# Antibody Fv variants against a bacterial GIY-YIG domain-containing protein

Target, a bacterial GIY-YIG domain-containing protein: MKLLLSFSTKAGTFYIGQSNDGRFHPIYNDESLGSYAKHWQATEDLATNATFSVLHSTTGELLDTSRLGIPEDPSEWERIR

Starting Fv: VH: QVQLQESGPGLVKPSETLSLTCTVSGFSSSWAHWHWVRQAPGKGLEWLGVIRYSGTTRYNTPFTSRLTISVDTSKNQFSLKLSSVTAADTAVYYCARMGKNYFDHWGQGTLVTVSS VL: EIVLTQSPDFQSVTPKEKVTITCRASQSVDKSLHWYQQKPDQSPKLLIKHASELVSGIPSRFSGSGSGTDFTLTINSLEAEDAATYYCQQSFRLPLTFGQGTKLEIK

Predicted complex (target, then binder):
């Protein structure tokens, strides 16, 4: 998994990564939250709470990612070099 | 679509270990959360625990010393072991998938009776 | 742990009546509250997700409302096949918890 984008929230940092098959994954706590053909589909689903369940790393809270300020637009994410 | 099916012995002796397997078919589900829920006869639903495909687990507090949930990624299976069972562990056991913060798929359930 | 308390525990109802079931959480679960129907010898079936979102394939006579601590499941015109036990379930935080259930029977 190659990490491409990051965005920090109060619940921790989210990433967009690309797997060897060319698909894009929203990532939290080193786990994929889904597999997408385009990276903007991954950022859109994170921003709208439409990924698979997101478990907070320490509190046991199942996060509503639409309330974390995550941008739909991938250009607003930090690029990973 | 995703289908889940529980399998395992329907009768377990007291003090022994209850062992069940949930077989998942229809999709690759590597990013979902996999749960066990049980229901004693005539009673309500009780959440037991969850496993991620990575093997990370969380257990409901009363079960932390007796419960083990594991995953076999090569077989698309996850399993439950509950040690030192008593009659209080007699229940229908369900496996269930949580992909969007609710249980969107349930197995049919399997009755496990704890009796001498 | 978040405790969910349903009301009533049991209700005997006449077909075509409006039925209201409540679920109260011991602390806020925002909209992370879901409703299931369970008929005898069957697994639970999801009816309403996220407090008010009707699941595809579920009859429109079912609706849900609420946010925070107080939630309601409504059946606007009860059908005979709606005789079942109904559970609320929160997904705000682990451990996941269910209400104690509400059993509906047909008079």
């Amino acid at each position: 998994m190659k990490l491409l984008l990051s965005f920090s929230t109060k619940a921790g940092t989210f990433y967009i990564g690309q797997s060897n098959d060319g698909r894009f994954h929203p990532i939290y706590n080193d786990e994929s939250l889904g597999s997408y053909a385009k990276h903007w589909q991954a950022t859109e689903d994170l921003a709208t709470n439409a990924t698979f369940s997101v478990l907070h790393s320490t509190t046991g809270e199942l996060l509503d990612t639409s309330r974390l300020g995550i941008p739909e637009d991938p250009s607003e994410w930090e690029r990973i070099r | 679509q995703v289908q889940l099916q529980e399998s395992g012995p329907g009768l377990v002796k007291p003090s022994e270990t209850l062992s069940l397997t949930c077989t998942v078919s229809g999709f690759s589900s590597s990013w979902a959360h996999w749960h066990w829920v049980r229901q004693a006869p005539g009673k309500g639903l009780e959440w037991l625990g969850v496993i991620r495909y990575s093997g990370t687990t969380r257990y409901n507090t009363p079960f932390t010393s007796r419960l083990t949930i594991s995953v076999d990624t090569s077989k698309n299976q996850f399993s439950l072991k509950l040690s030192s069972v008593t009659a209080a562990d007699t229940a229908v056991y369900y496996c269930a998938r949580m992909g969007k913060n609710y249980f969107d798929h349930w197995g049919q359930g399997t009755l496990v009776t704890v009796s001498s | 742990e978040i405790v969910l308390t349903q009301s009533p525990d049991f209700q005997s109802v006449t077909p075509k009546e409006k039925v209201t079931i409540t679920c109260r959480a011991s602390q806020s679960v925002d909209k992370s509250l879901h409703w299931y129907q369970q008929k005898p010898d069957q697994s639970p079936k999801l009816l309403i997700k996220h407090a008010s979102e009707l699941v595809s394939g579920i009859p429109s006579r079912f609706s849900g409302s609420g946010s925070g601590t107080d939630f309601t499941l409504t059946i606007n015109s009860l059908e005979a096949e709606d005789a079942a036990t109904y559970y609320c379930q929160q997904s705000f935080r682990l451990p996941l918890t269910f209400g104690q259930g509400t059993k509906l029977e047909i008079k």

The site consists mostly of target loops. The heavy-chain CDRs meet target E31, L33 and G34 and the stretch from F52 to S57, while light-chain CDR-L3 lies along target G60 to L62. Numbering is sequential along each chain, and residues without a chain label belong to the target. All structures are computed rather than measured, so every effect on binding is a prediction.

## 1. Heavy-chain W31->Y

In CDR-H1, heavy-chain W31 rests against target L33, G34 and F52. Carrying tyrosine here, the binder is predicted to attach far more firmly, and this mutant becomes the running best.

The new ring keeps those neighbors and adds S32 and S35, so it probably fits the loop better than the bulkier indole. Heavy-chain G99 and K100 gain hydrogen bonds to S53 and N49, respectively, while heavy-chain R97 leaves F52.

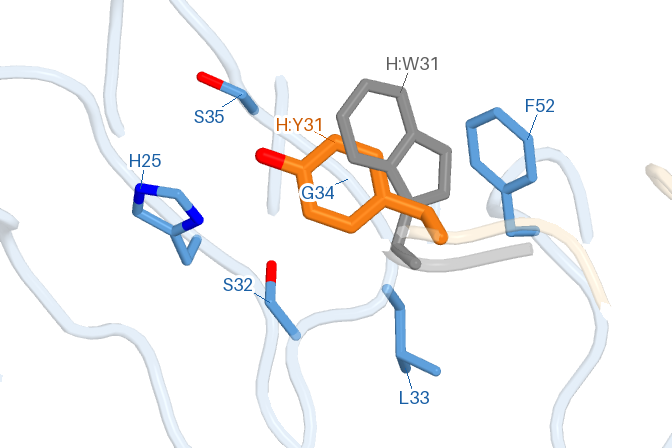
Heavy-chain W31->Y beside target H25, S32 to S35 and F52, with the old side chain gray, the new one orange and target residues blue. Only one of the repeated predictions is pictured each time, with dashes for its possible hydrogen bonds; the text goes by what most predictions agree on, which may be fewer bonds.

## 2. Heavy-chain H33->W and M98->Y

Heavy-chain H33 lies against target S53, and heavy-chain M98, in CDR-H3, against L62. The modeled interface after these substitutions is plausibly much less stable, and neither is kept.

Both new rings retain those contacts and the tryptophan reaches L55, but heavy-chain G99 loses its backbone hydrogen bonding to S53. The extra bulk may push CDR-H3 out of position.

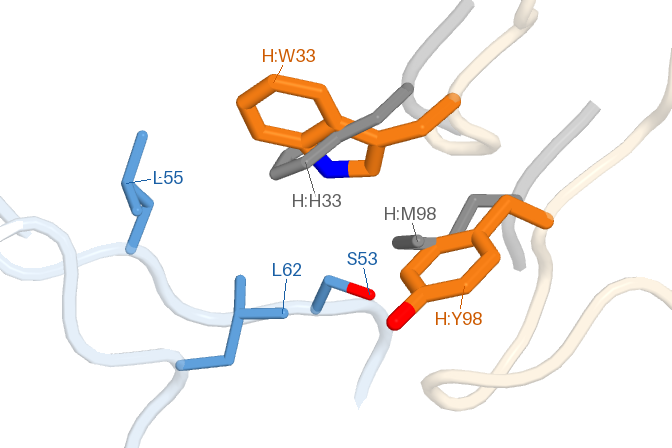
Heavy-chain H33->W and M98->Y with target S53, L55 and L62.

## 3. Heavy-chain Y31->L and M98->H

Heavy-chain Y31 covers target S32 to S35 and F52, and heavy-chain M98 touches L62. Here is what the pair does: it sharply lowers predicted affinity, so the running best stands.

The mutant cannot be placed reliably on the target, leaving no contacts to explain the loss.

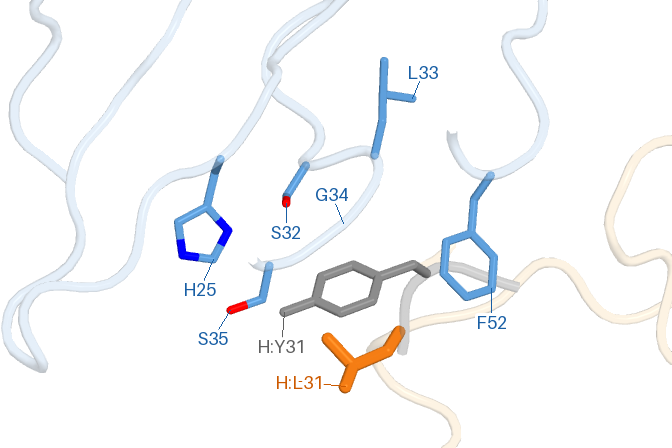
Heavy-chain Y31->L, laid onto the earlier design's pose, near target S32 to S35 and F52.

## 4. Heavy-chain R58->L and G99->H

Heavy-chain R58, in CDR-H2, hydrogen-bonds to the target S57 backbone, and heavy-chain G99 pairs backbone to backbone with S53. Judged against the running best, this mutant's predicted hold is far looser, and it is dropped.

The leucine only grazes L55. The histidine trades S53 for the A50 backbone and F52, while heavy-chain Y31 loses L33 and F52. A side chain in place of glycine may crowd this patch.

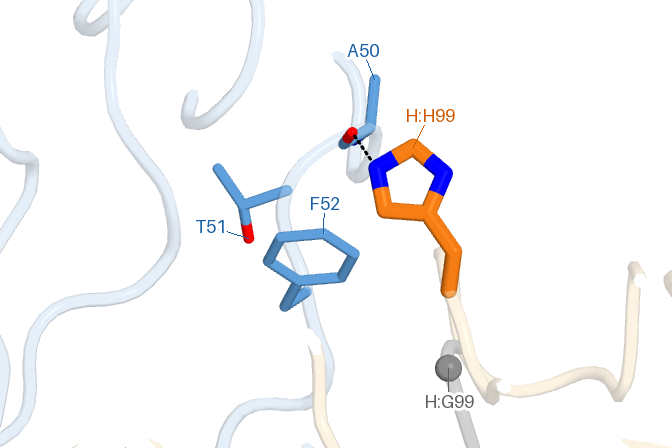
Heavy-chain G99->H with target A50, T51 and F52.

## 5. Heavy-chain R58->W and light-chain S91->V

Heavy-chain R58 bonds to the target S57 backbone, and light-chain S91, in CDR-L3, just brushes L62. With both substitutions, the binder is expected to attach more firmly, and both carry forward.

The tryptophan lies against T58 and G60, and light-chain F92 gains contact with E61. A broad ring can cover the exposed backbone around a glycine, which may explain the gain. The valine still only brushes L62, though its contribution cannot be separated.

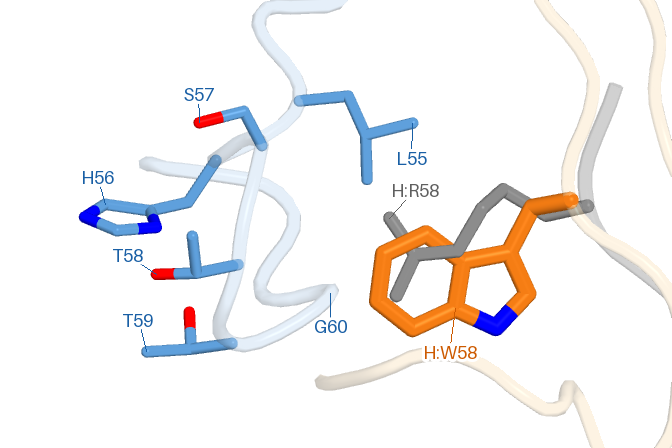
Heavy-chain R58->W along target L55 to G60.

## 6. Heavy-chain S54->H and light-chain L94->T

Heavy-chain S54 hydrogen-bonds to target E31. Light-chain L94 sits against L55 and G60 and pairs with the G60 backbone. The computed interface after this change is plausibly far less stable, and the running best stays.

The histidine scarcely reaches E31. The threonine adds hydrogen bonding to G60 but gives up the leucine's packing. Losing both a polar anchor and nonpolar cover probably outweighs that addition.

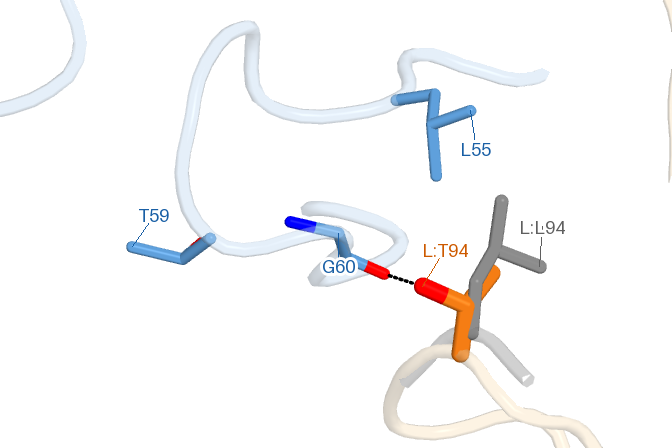
Light-chain L94->T with target L55, T59 and G60.

## 7. Heavy-chain K100->N and light-chain R93->L

Heavy-chain K100 touches target N49 and bonds to its backbone. Light-chain R93 lies along G60 and E61, forming a salt bridge with the latter. The pair leaves predicted affinity about unchanged and is not adopted.

The asparagine bonds to the N49 and T51 backbones, and the leucine keeps the packing without the charge. Either the salt bridge matters little or new hydrogen bonds, including heavy-chain N101 to the L63 backbone, offset it.

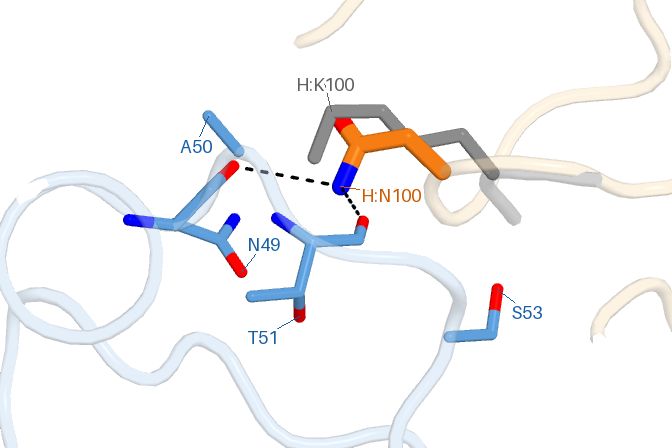
Heavy-chain K100->N with target N49 to T51 and S53.

## 8. Heavy-chain Y31->H and W58->H

Heavy-chain Y31 spans target S32 to S35 and F52, while heavy-chain W58 covers T58 and G60. Against the running best, the modeled hold is much looser, so both original rings stay.

Heavy-chain H31 hydrogen-bonds to S32 but loses S35, and heavy-chain H58 leaves T58 and G60 for L55. The smaller, more polar rings probably cover these surfaces less well.

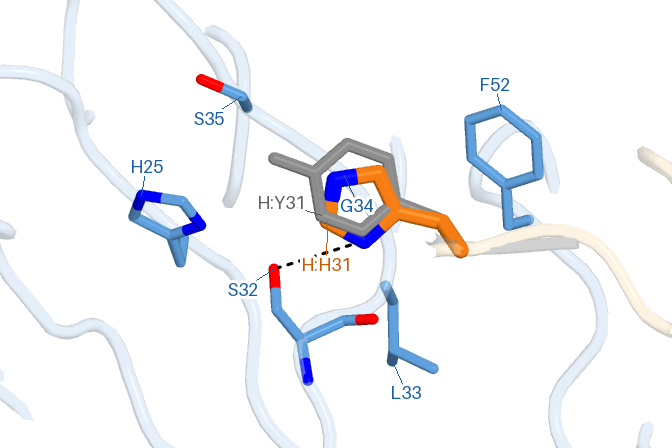
Heavy-chain Y31->H with target H25, S32 to S35 and F52.

## 9. Heavy-chain M98->S and light-chain R93->N

Heavy-chain M98 meets target L62, and light-chain R93 touches G60 and pairs with the E61 charge. Carrying these substitutions, the binder is predicted to attach far less firmly, and neither is retained.

No dependable bound arrangement emerges. Short polar side chains may cover G60 to L62 poorly, but there are no contacts to confirm this.

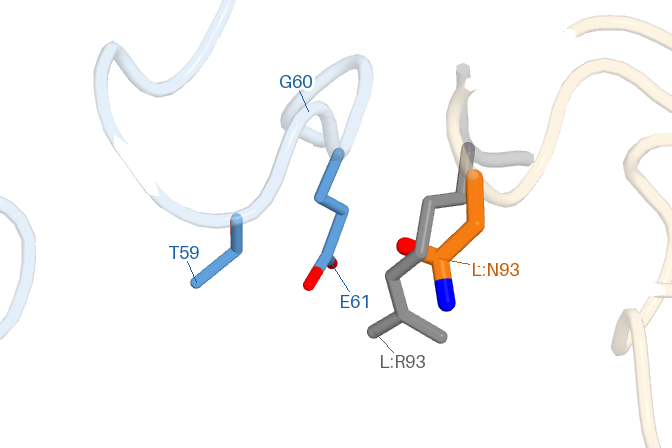
Light-chain R93->N, laid onto the earlier design's pose, near target T59 to E61.

## 10. Heavy-chain K100->V and light-chain R93->Y

Heavy-chain K100 bonds to the target N49 backbone, and light-chain R93 engages G60 and E61. The resulting interface is predicted to be much less stable, leaving the running best in place.

The valine touches A50, but its side chain cannot hydrogen-bond. The tyrosine keeps only packing against E61, which light-chain F92 loses. Since mutant 7 tolerates losing the salt bridge, these other losses seem likelier causes.

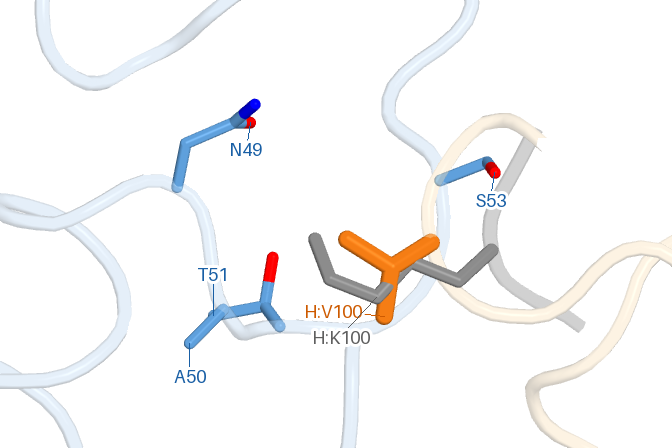
Heavy-chain K100->V with target N49 to T51 and S53.

## 11. Heavy-chain Y31->F and R52->T

Heavy-chain Y31 covers target S32 to S35 and F52, and heavy-chain R52, in CDR-H2, forms a salt bridge with E31. Together the substitutions raise predicted affinity, giving a new running best.

The phenylalanine keeps the tyrosine's neighbors and adds H25, on a target strand. The threonine replaces the salt bridge with a hydrogen bond to E31. A better-seated ring, a less flexible partner for E31, or both may account for the gain.

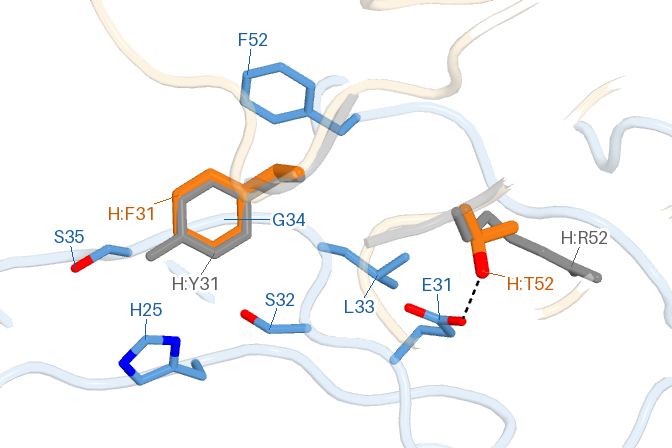
Heavy-chain Y31->F and R52->T with target H25, E31 to S35 and F52.

## 12. Heavy-chain F31->T

Heavy-chain F31 contacts target H25, S32 to S35 and F52. Compared with the running best, the threonine mutant's computed hold is looser, so phenylalanine stays.

Threonine retains S32, L33 and F52 but loses H25, G34 and S35. It appears too small to span the patch.

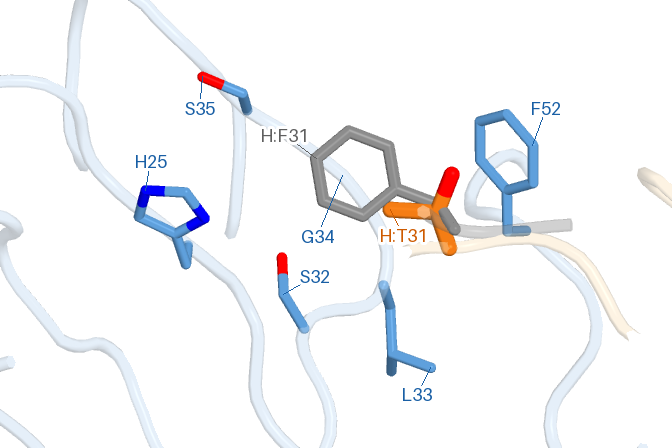
Heavy-chain F31->T with target H25, S32 to S35 and F52.

## 13. Heavy-chain Y53->R and K100->Q

Heavy-chain Y53 has no consistent target contact. Heavy-chain K100 now lies along N49, T51 and F52, bonding to N49 and the T51 backbone. With this pair, the binder is expected to attach less firmly, and the mutant is set aside.

The arginine finds no lasting partner, and the glutamine bonds only to the A50 backbone. Polarity alone apparently does not replace the lysine's fit, although an indirect effect of the arginine remains possible.

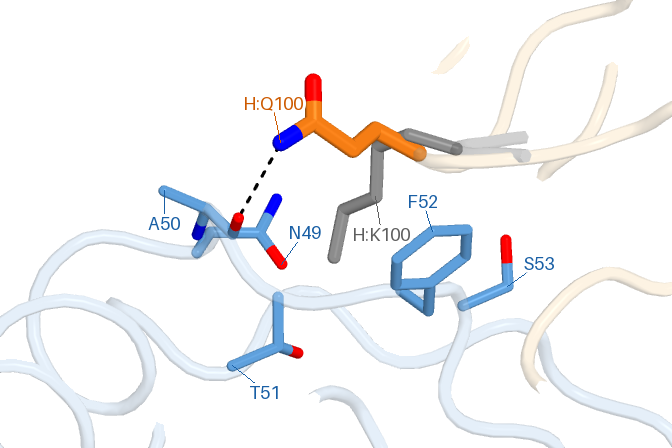
Heavy-chain K100->Q along target N49 to S53.

## 14. Heavy-chain S54->K and K100->F

Heavy-chain S54 hydrogen-bonds to target E31, and heavy-chain K100 to N49 and T51. The modeled interface after these substitutions is plausibly far less stable, and neither carries forward.

The new lysine bonds to the target D30 backbone instead of E31. The phenylalanine rests on T51 and F52 without hydrogen bonding. Lost polar contacts at either position could be responsible.

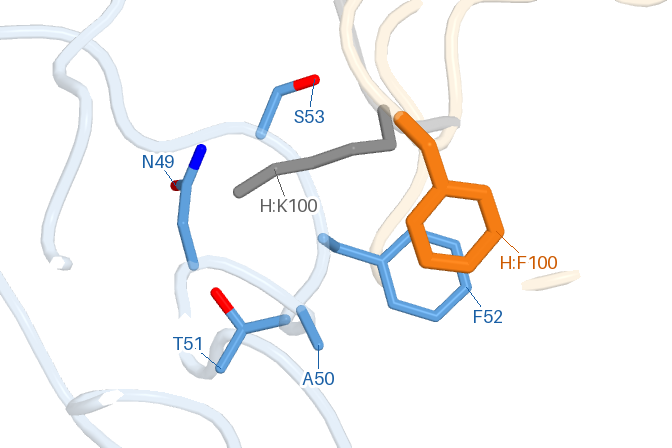
Heavy-chain K100->F along target N49 to S53.

## 15. Heavy-chain T52->V and M98->W

Heavy-chain T52 hydrogen-bonds to target E31, and heavy-chain M98 touches L62. This combination greatly lowers predicted affinity, and the running best is unchanged.

The valine touches E31 but lacks the hydroxyl to bond with it. The tryptophan keeps L62 and bonds to S53, yet heavy-chain K100 loses its bonds to N49 and T51. As in mutant 2, added bulk may disturb CDR-H3.

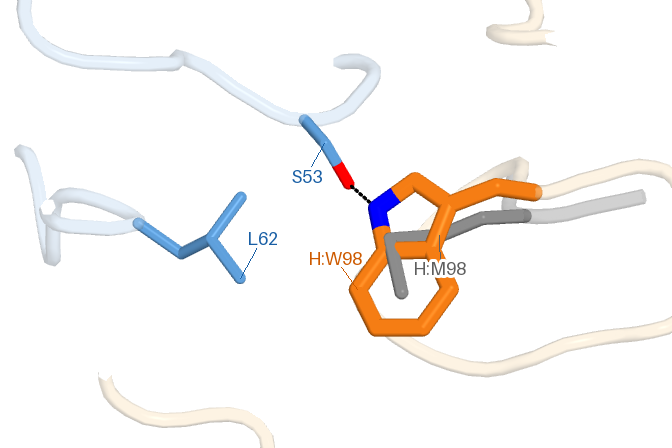
Heavy-chain M98->W with target S53 and L62.

## 16. Heavy-chain A32->P and W58->F

Heavy-chain A32 grazes target F52, and heavy-chain W58 covers T58 and G60. Relative to the running best, the predicted hold is far looser, and the pair is discarded.

The new phenylalanine makes no persistent contact, perhaps lacking the indole's reach. The proline presses on F52, while heavy-chain F31 loses L33 and heavy-chain K100 loses N49, suggesting that the loops shift.

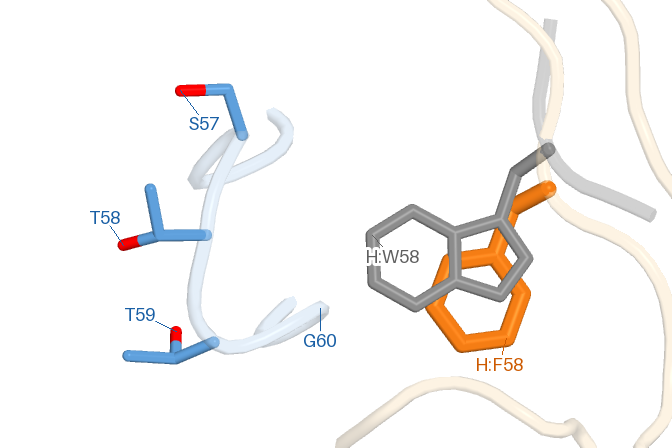
Heavy-chain W58->F along target S57 to G60.

## 17. Heavy-chain N101->D and light-chain L94->I

Heavy-chain N101 bonds to target S53 through backbone and side chain and touches L62. Light-chain L94 meets L55 and G60. Carrying both substitutions, the binder is predicted to attach less firmly, so neither is kept.

The isoleucine preserves the leucine's contacts, whereas the aspartate only skims S53 and L62. Replacing an amide donor with a negative charge is the likelier cause, though it is not tested alone.

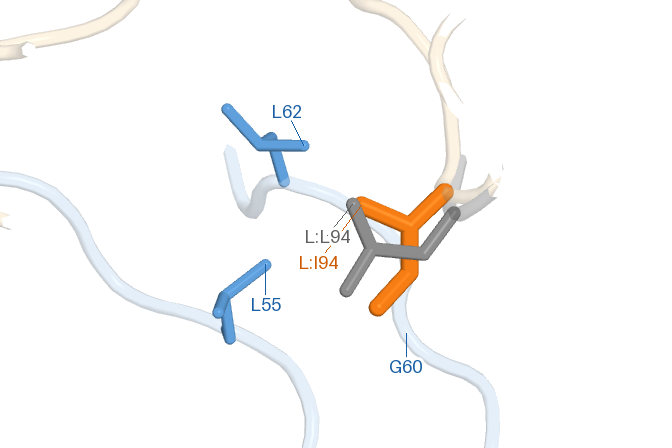
Light-chain L94->I with target L55, G60 and L62.

## 18. Heavy-chain Y53->D and S54->K

Heavy-chain Y53 lacks a regular target partner, and heavy-chain S54 bonds to E31. The computed interface is plausibly about as stable as before, and the running best stands.

The aspartate makes no lasting contact, and the lysine again bonds to the target D30 backbone. This points toward heavy-chain K100->F as the main liability in mutant 14, unless the aspartate compensates for the lysine here.

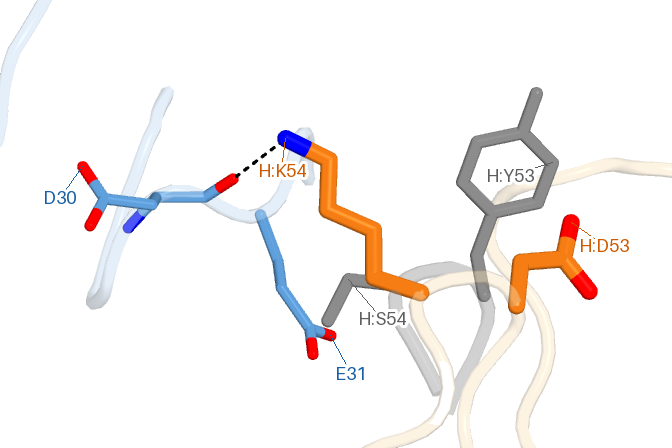
Heavy-chain Y53->D and S54->K with target D30 and E31.

## The overall best and what the target wants

Mutant 11 is the overall best: VH: QVQLQESGPGLVKPSETLSLTCTVSGFSSSFAHWHWVRQAPGKGLEWLGVITYSGTTWYNTPFTSRLTISVDTSKNQFSLKLSSVTAADTAVYYCARMGKNYFDHWGQGTLVTVSS VL: EIVLTQSPDFQSVTPKEKVTITCRASQSVDKSLHWYQQKPDQSPKLLIKHASELVSGIPSRFSGSGSGTDFTLTINSLEAEDAATYYCQQVFRLPLTFGQGTKLEIK

It differs from the start by heavy-chain W31->F, R52->T and R58->W and light-chain S91->V. Its predicted binding is far better, and its interface is modeled with confidence.

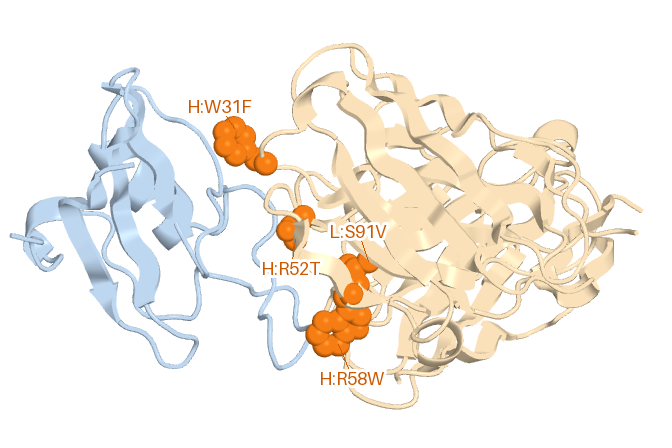
The final complex, with the target pale blue, the binder pale orange and side chains that differ from the start as orange spheres.

The predictions favor aromatic rings matched to their patches: a six-membered ring at heavy-chain 31 over target H25, S32 to S35 and F52, and tryptophan at heavy-chain 58 over T58 and G60. Small hydroxyl side chains at heavy-chain 52 and 54 suit target E31, with no salt bridge needed.

In CDR-H3, they favor heavy-chain G99 and N101 for hydrogen bonding to S53, heavy-chain M98 against L62, and heavy-chain K100, or possibly asparagine there, for bonding to N49 and T51. Light-chain F92 and L94 pair with the target backbone, and the latter is best kept aliphatic to cover L55. At light-chain 93, packing along G60 and E61 may matter more than charge.

The predictions discourage shrinking the favored rings, crowding heavy-chain 33, 98 or 99, and removing hydrogen-bond donors from heavy-chain 100 or 101. Only heavy-chain 31 is varied alone, so the other preferences are inferred from paired substitutions and modeled contacts.